Client: The target is the gamma-butyrobetaine hydroxylase-like N-terminal domain-containing protein from Pseudomonadota: MCPDKPYEPWPDNIIYEASDRLLVIKFNSGEEFNLPAEYLRVESPSAEVMGHNGKKNIVYGRKFVGITNIEEVGNYAVRLIFDDLHDTGIYTWERLYELGQGYSENWKRYISELDKKGLSREP

The starting nanobody, numbered sequentially along its chain, is: DVQLVESGGGLVQAGGSLRLSCAASGFSFRILVMYWGRQAPGKGREWVSFITGNSSRTAYASSVKGRFTISRDNAKNTLYLQMNNLKPEDTALYYCAKGFSVVPENPDSWGQGTQVTVSS

Computed backbone of the complex, before any changes:
Amino acid sequence: MCPDKPYEPWPDNIIYEASDRLLVIKFNSGEEFNLPAEYLRVESPSAEVMGHNGKKNIVYGRKFVGITNIEEVGNYAVRLIFDDLHDTGIYTWERLYELGQGYSENWKRYISELDKKGLSREP
Amino acid sequence: DVQLVESGGGLVQAGGSLRLSCAASGFSFRILVMYWGRQAPGKGREWVSFITGNSSRTAYASSVKGRFTISRDNAKNTLYLQMNNLKPEDTALYYCAKGFSVVPENPDSWGQGTQVTVSS
């Protein structure tokens, strides 16, 4: 069975803008995404966020979270270290690209889920 | 194993030129911000210049702007600093660094440095 993904996203540039708490990534497609640290935190692919029984653990209270360190994982991903000490999420280039493309929809969904559960972005 | 190895320093008379190189390995050179910094005797480290992974953004400390040019060759994993019209106050240990921020408090890794000495 052949792979069914003809495009594989590769970054040309990655910069974390600490004053705005934005991870800025330009991909080889020419697309540039400004990804808030809060968004990356609440969409973390770690087991803590994804849960074990198929239920996603909603992360809240992270309005002001920042990234304190970024570590390369091989040549295909980064591990993001947040100032709330979350450090177990590994973001592949493909995942970051998906998060960039889906930002508006994913963020609206996240806010809706917070409202449904009576939770807040406020710490 | 991250390695950053600077070269090209030396003794030069004021008004002269030097070209520094930084050979990089052990990380994804082409996507990271690369920096030149320097440390003069008795002073703290100061940033000199940075260049983004795709070279779309460069910046320089005001003390070197117009005289120094940063560049990179992503095919050779090498960072460069062309230093023209050198002055005695440019005397310092010059080092390269890598990171993910253009205004970092602490770059991720530093080289050992190459000495530049500018005589009057």
């Amino acid at each position: 069975m052949c792979p069914d993904k003809p495009y594989e996203p590769w970054p040309d540039n990655i910069i974390y803008e600490a004053s705005d708490r934005l991870l800025v990534i330009k991909f080889n497609s020419g697309e540039e995404f400004n990804l808030p640290a809060e968004y990356l935190r609440v969409e973390s692919p770690s087991a803590e966020v994804m849960g074990h029984n198929g239920k996603k653990n909603i992360v809240y209270g992270r309005k002001f979270v920042g990234i304190t360190n970024i570590e390369e994982v091989g040549n295909y991903a980064v591990r993001l270290i947040f100032d709330d000490l979350h450090d177990t999420g590994i973001y592949t280039w493909e995942r970051l690209y998906e998060l960039g493309q889906g930002y508006s929809e994913n963020w609206k969904r996240y806010i809706s889920e917070l409202d449904k559960k009576g939770l807040s972005r406020e710490p | 194993d991250v390695q950053l190895v600077e070269s090209g320093g030396g003794l030069v008379q004021a008004g002269g030129s030097l070209r520094l190189s930084c050979a990089a390995s052990g990380f994804s050179f082409r996507i990271l911000v690369m920096y030149w910094g320097r440390q003069a005797p008795g002073k703290g480290r100061e940033w000199v210049s940075f260049i983004t992974g795709n070279s779309s953004r460069t910046a320089y400390a005001s003390s070197v702007k117009g005289r120094f040019t940063i560049s990179r060759d992503n095919a050779k994993n090498t960072l460069y600093l062309q230093m023209n019209n050198l002055k005695p106050e440019d005397t310092a240990l010059y080092y390269c660094a890598k990171g993910f921020s253009v205004v970092p408090e602490n770059p991720d890794s530093w080289g050992q440095g190459t000495q530049v000495t500018v005589s009057s």

Consultant: Every structure and change in binding here is a prediction, not a measurement.

Client: What does Phe27Ser in the nanobody's CDR1 do?

Consultant: It is predicted to leave binding about the same. Phe27 only grazes the target's Glu72, and serine only grazes its Asn75, so the ring probably contributes little. The binder's Lys98 gains a salt bridge to Glu72, with no net benefit. The start remains the reference, the best design so far, on which each step is built and judged.

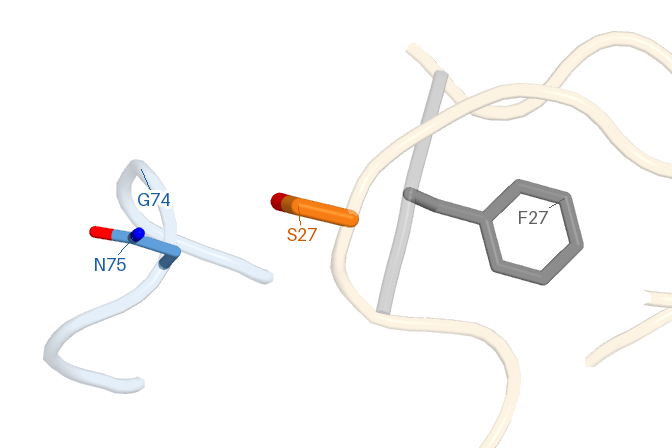
Phe27Ser near target Gly74 and Asn75, with the old binder overlaid on the new pose, the old side chain gray, the new one orange and target residues blue. The close-ups each come from a single predicted structure, whose polar contacts are dashed; the description keeps to bonds found in a majority of the models.

Client: And Ser28Ile/Asn54Asp, in CDR1 and CDR2?

Consultant: The pair is predicted to improve binding. Ile28 gives up serine's side-chain hydrogen bond to the target's Glu72, but keeps the backbone one and rests against target Asn75. Asn54 lies against the target's Asp12 and Asn13; aspartate stays on Asn13 and forms a salt bridge with target Lys26. The added packing, the charge pairing or both could be responsible. Both mutations enter the reference.

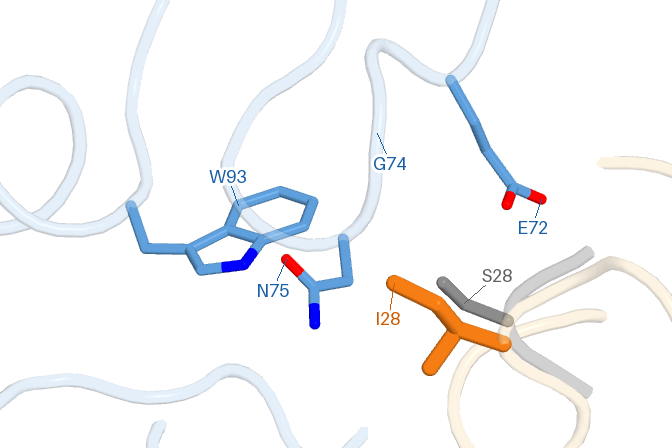
Ser28Ile with target Glu72, Gly74, Asn75 and Trp93.

Client: What about Phe100Ile/Ser101Gly in CDR3?

Consultant: This step is predicted to weaken binding greatly. Phe100 sits against the target's Ile14 and Ile70, and its backbone hydrogen-bonds to that of target Tyr16. Isoleucine retains only the Ile70 contact. Binder position 101 just brushes Tyr16 either way. Losing the broad ring may loosen the packing, and glycine may make the loop too flexible, but their effects cannot be separated.

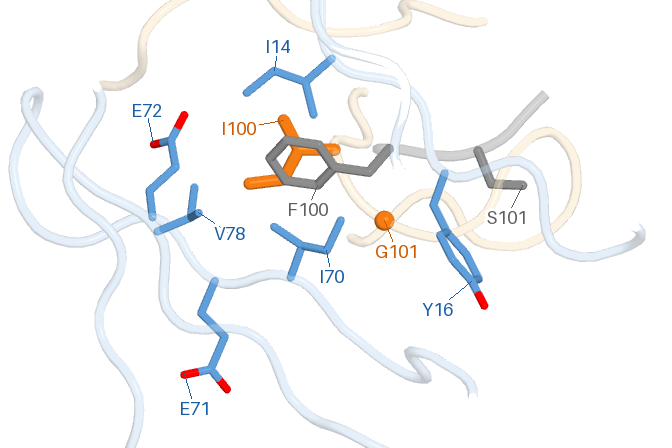
Phe100Ile/Ser101Gly with target Ile14, Tyr16 and Ile70.

Client: How does Gly53Ile/Arg57Gly in CDR2 fare?

Consultant: It is far less likely to bind, by the model. In the reference, the Gly53 backbone hydrogen-bonds to the target's Asn13, and Arg57 forms a salt bridge with its Glu17. The variant cannot be placed reliably, so its contacts are unknown. Glycine cannot supply that salt bridge, and isoleucine may crowd a close backbone approach.

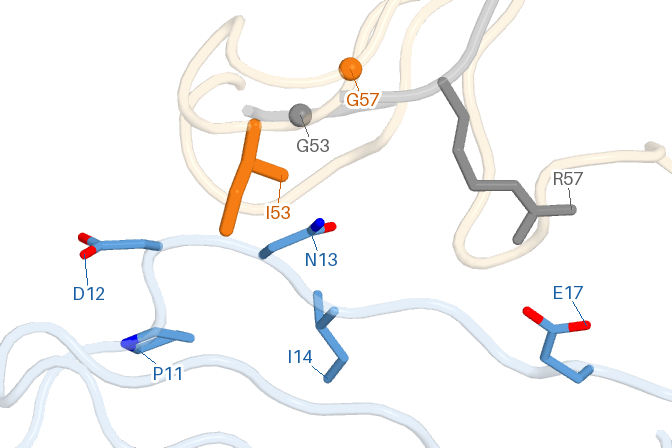
Gly53Ile/Arg57Gly with target Asp12, Asn13 and Glu17.

Client: What happens with Arg30Leu/Lys98Arg, in CDR1 and CDR3?

Consultant: Together they are predicted to impair binding. Arg30 forms a salt bridge with the target's Asp12 and a hydrogen bond to the backbone of its Pro11. Leucine's side chain can do neither and only skims that patch. Arg98 turns lysine's faint contact with target Glu72 into a salt bridge, which apparently does not make up the loss.

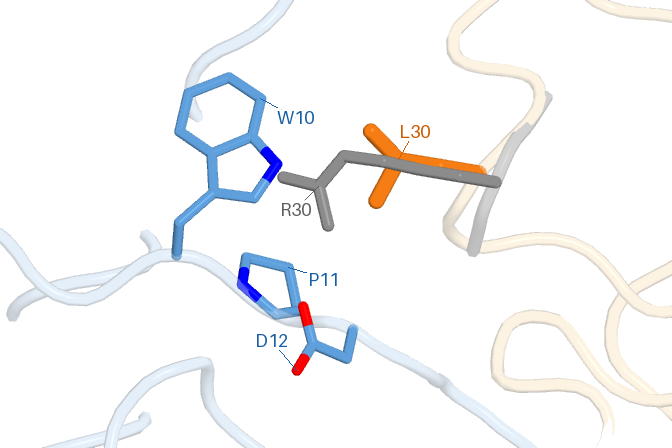
Arg30Leu with target Trp10, Pro11 and Asp12.

Client: And Phe27Asn/Gly53Thr?

Consultant: That variant is less likely to bind, by the model. Asn27 settles against the target's Asn75, and Thr53 both touches and hydrogen-bonds to its Asn13. However, the backbone hydrogen bonds from binder Ile28 to target Glu72 and from binder Ile31 to target Ile14 disappear, as does binder Asp54's packing against Asn13. The local gains seem to cost the loops their wider fit.

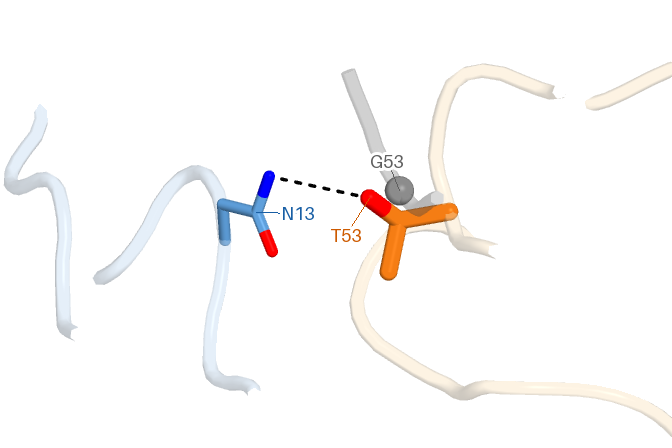
Gly53Thr with target Asn13.

Client: What does Phe100Arg do by itself?

Consultant: It is predicted to impair binding severely. No dependable pose emerges. The phenylalanine's partners, target Ile14 and Ile70, are hydrophobic and offer little to compensate for burying a charge. Along with the earlier isoleucine variant, this suggests that the site prefers a large nonpolar ring.

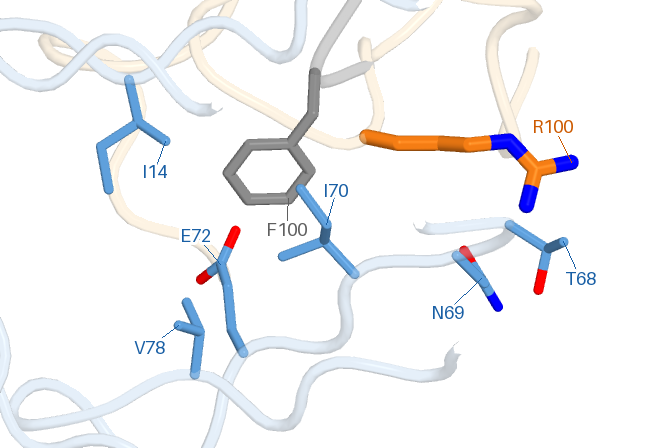
Phe100Arg overlaid on the earlier design's pose, with target Ile14, Ile70 and Glu72.

Client: How about Ile31Trp in CDR1?

Consultant: This mutation is predicted to weaken binding sharply. Ile31 nestles among the target's Pro11, Ile14 and Trp93 and pairs its backbone with Ile14. Tryptophan keeps all that, reaches target Trp10 and Asn75, and hydrogen-bonds to the Pro11 backbone. But the binder's Ile28 loses its Asn75 packing and its backbone bond to target Glu72. The bulky ring probably displaces its neighbor, so a side chain that touches more need not fit better.

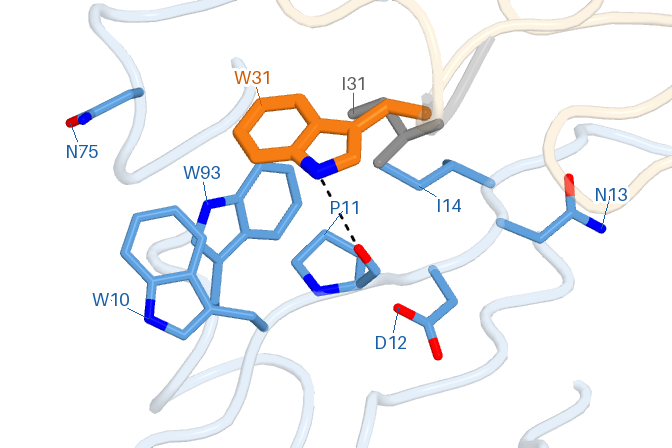
Ile31Trp with target Trp10, Pro11, Ile14, Asn75 and Trp93.

Client: And Ile31Asn?

Consultant: By the model, it is much less likely to bind, and its placement is uncertain. Asparagine is close to isoleucine in size, but its polar amide presumably suits the target's Pro11, Ile14 and Trp93 poorly. This position appears to need both moderate size and hydrophobicity.

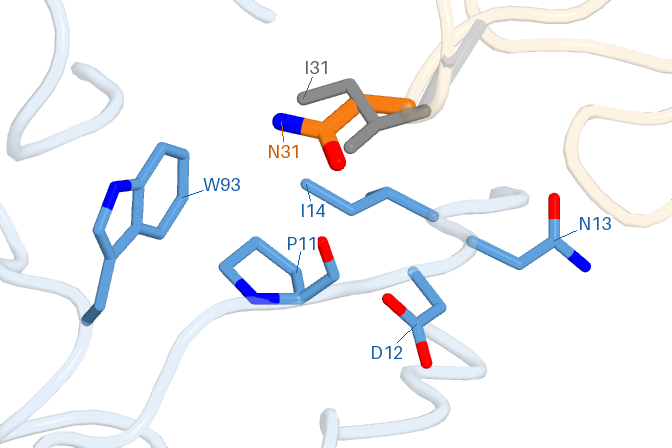
Ile31Asn with target Pro11, Ile14 and Trp93.

Client: What comes of Ser101Thr/Val102Thr in CDR3?

Consultant: This step is predicted to strengthen binding. Both positions make only glancing contact with the target strand from Ile15 to Glu17, before and after. Elsewhere, the binder's Arg30 comes to rest on target Trp10, but that also happens with Phe100Ile/Ser101Gly, so the contacts do not clearly explain the gain. Both threonines are carried into the reference.

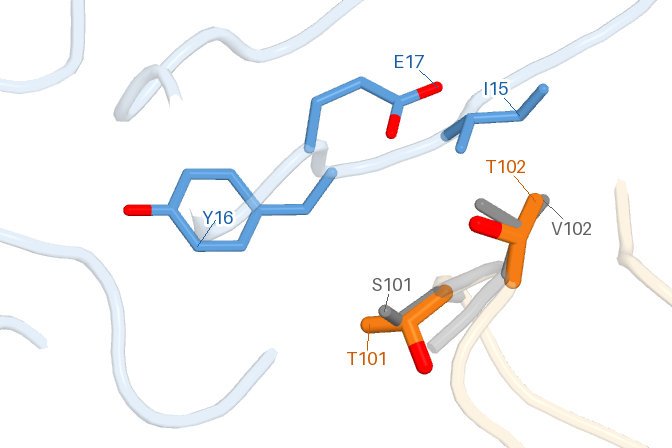
Ser101Thr/Val102Thr with target Ile15, Tyr16 and Glu17.

Client: What about Leu32Arg in CDR1?

Consultant: It makes the nanobody more likely to bind, by the model. Leucine hardly reaches the target's Glu72, whereas the longer, positively charged arginine forms a salt bridge with it. The binder's Arg30 also gains packing against target Asp12, and its Thr102 a hydrogen bond to target Glu17. This mutation comes alone, so it earns the credit, plausibly through charge pairing. Arg32 joins the reference.

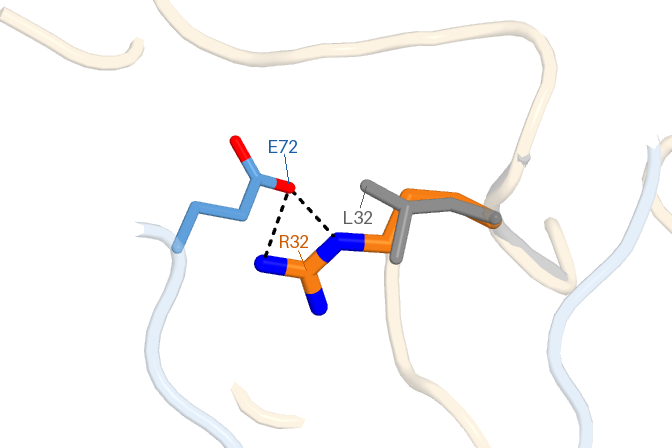
Leu32Arg with target Glu72.

Client: How does Val33Phe/Thr102Tyr, in CDR1 and CDR3, compare?

Consultant: It is predicted to impair binding greatly. Val33 lightly touches the target's Ile14 and Ile15. Both new rings press on Ile15, and the binder's Thr52 loses its own contact there. Tyr102 lies against target Glu17 without threonine's hydrogen bond, and binder Asp54 loses a hydrogen bond to target Asn13. The rings may be too bulky to sit over this strand.

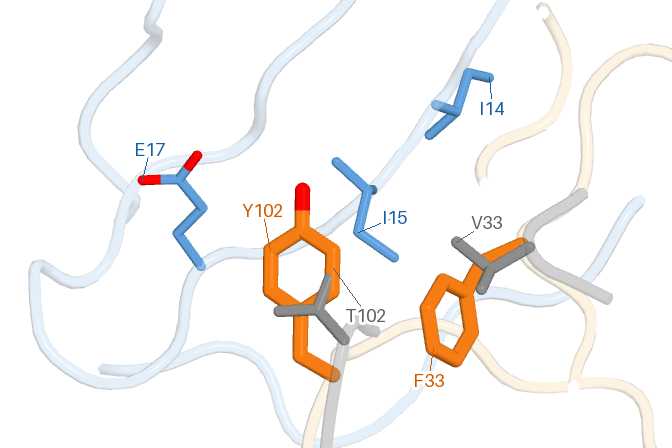
Val33Phe/Thr102Tyr with target Ile14, Ile15 and Glu17.

Client: And Phe27His/Ile31Glu?

Consultant: The variant is far less likely to bind, by the model, and has no trustworthy pose. Glutamate would put a charge against the target's nonpolar Pro11, Ile14 and Trp93, near its acidic Asp12. Since binder position 27 tolerates serine while the other replacements of Ile31 fare badly, Glu31 is the likelier cause, though this step does not isolate it.

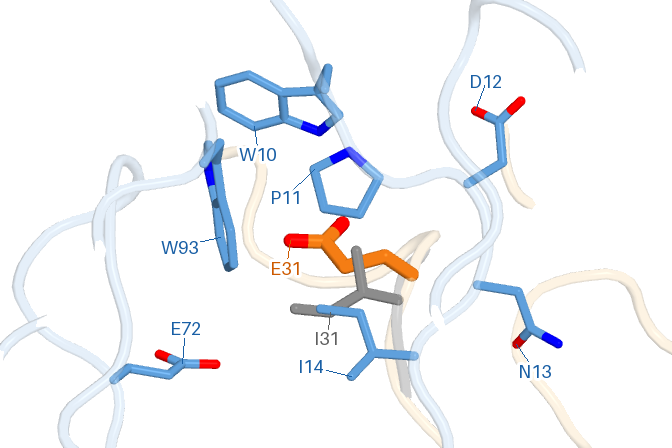
Ile31Glu with target Pro11, Asp12, Ile14 and Trp93.

Client: What does Val33Phe/Thr52Asn, in CDR1 and CDR2, do?

Consultant: It is predicted to weaken binding by a wide margin. Phe33 again leans on the target's Ile15, while binder position 52 trades that contact for target Asn13. The binder's Asp54 loses its packing against Asn13, and its Phe100 leaves target Ile14 and meets Tyr16 and Ile67. Both Phe33 variants suggest that a ring here disturbs the surrounding loops, although each carries another mutation.

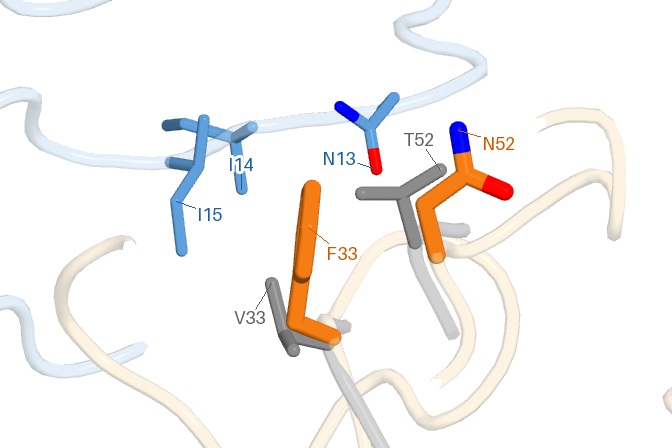
Val33Phe/Thr52Asn with target Asn13, Ile14 and Ile15.

Client: What happens with Thr101Phe?

Consultant: The mutation is predicted to impair binding heavily. Thr101 just brushes the target's Tyr16. Phe101 pairs with the Tyr16 backbone and sits against target Ile14 and Ile70, the partners that binder Phe100 has in the reference. Meanwhile, the binder's Ile31 loses its packing and backbone bond with Ile14. The extra ring may shift CDR3 at the expense of CDR1.

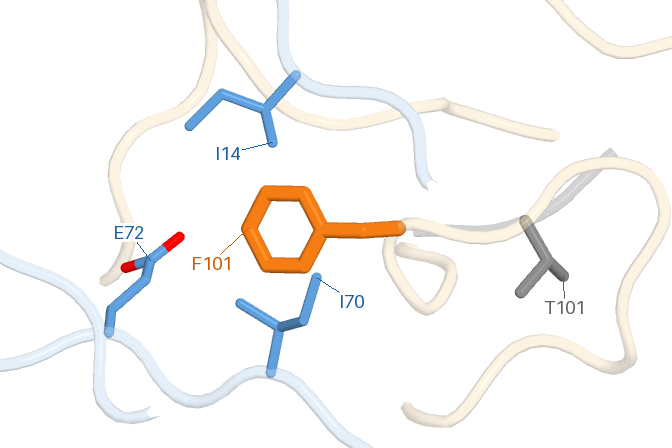
Thr101Phe with target Ile14, Ile70 and Glu72, the old binder overlaid on the new pose.

Client: Which design is best overall?

Consultant: The one carrying Ser28Ile/Leu32Arg/Asn54Asp/Ser101Thr/Val102Thr. By the model, it is far more likely to bind than the start, and its interface is predicted with confidence. Its sequence is: DVQLVESGGGLVQAGGSLRLSCAASGFIFRIRVMYWGRQAPGKGREWVSFITGDSSRTAYASSVKGRFTISRDNAKNTLYLQMNNLKPEDTALYYCAKGFTTVPENPDSWGQGTQVTVSS

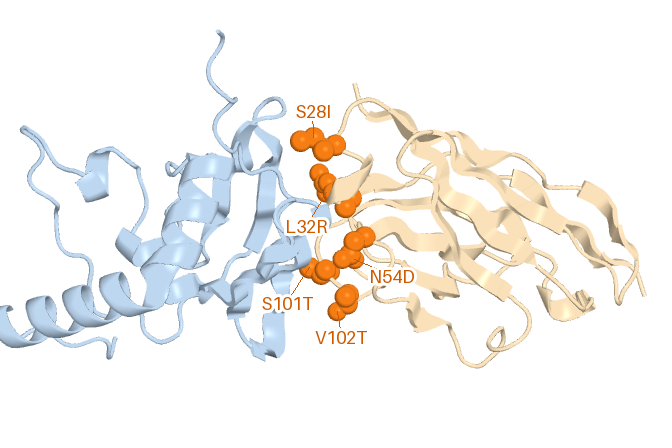
The whole final complex, with the target pale blue, the binder pale orange and side chains that differ from the start as orange spheres.

Client: So what does this target want from a binder?

Consultant: The predictions favor hydrophobic anchors that also pair their backbones with the target strand containing Ile14 and Tyr16. These are a medium-sized aliphatic residue at binder position 31, as in Ile31, and an aromatic one at 100, as in Phe100.

Around them, they favor complementary charges: the binder's Arg30, Arg32 and Arg57 opposite the target's Asp12, Glu72 and Glu17, and its Asp54 opposite target Lys26. The favored binder also has Ile28 against target Asn75, and small residues along the strand: Val33, Thr52, Gly53, Thr101 and Thr102. Much of that evidence comes from paired mutations, so the individual preferences are less certain.

They disfavor polar or charged replacements of the anchors, tryptophan at 31 and phenylalanine at 101. Bulk at 33, 53 or 102 and removal of Arg30 or Arg57 are probably best avoided too, as are new contacts that cost the binder its backbone hydrogen bonds to the target.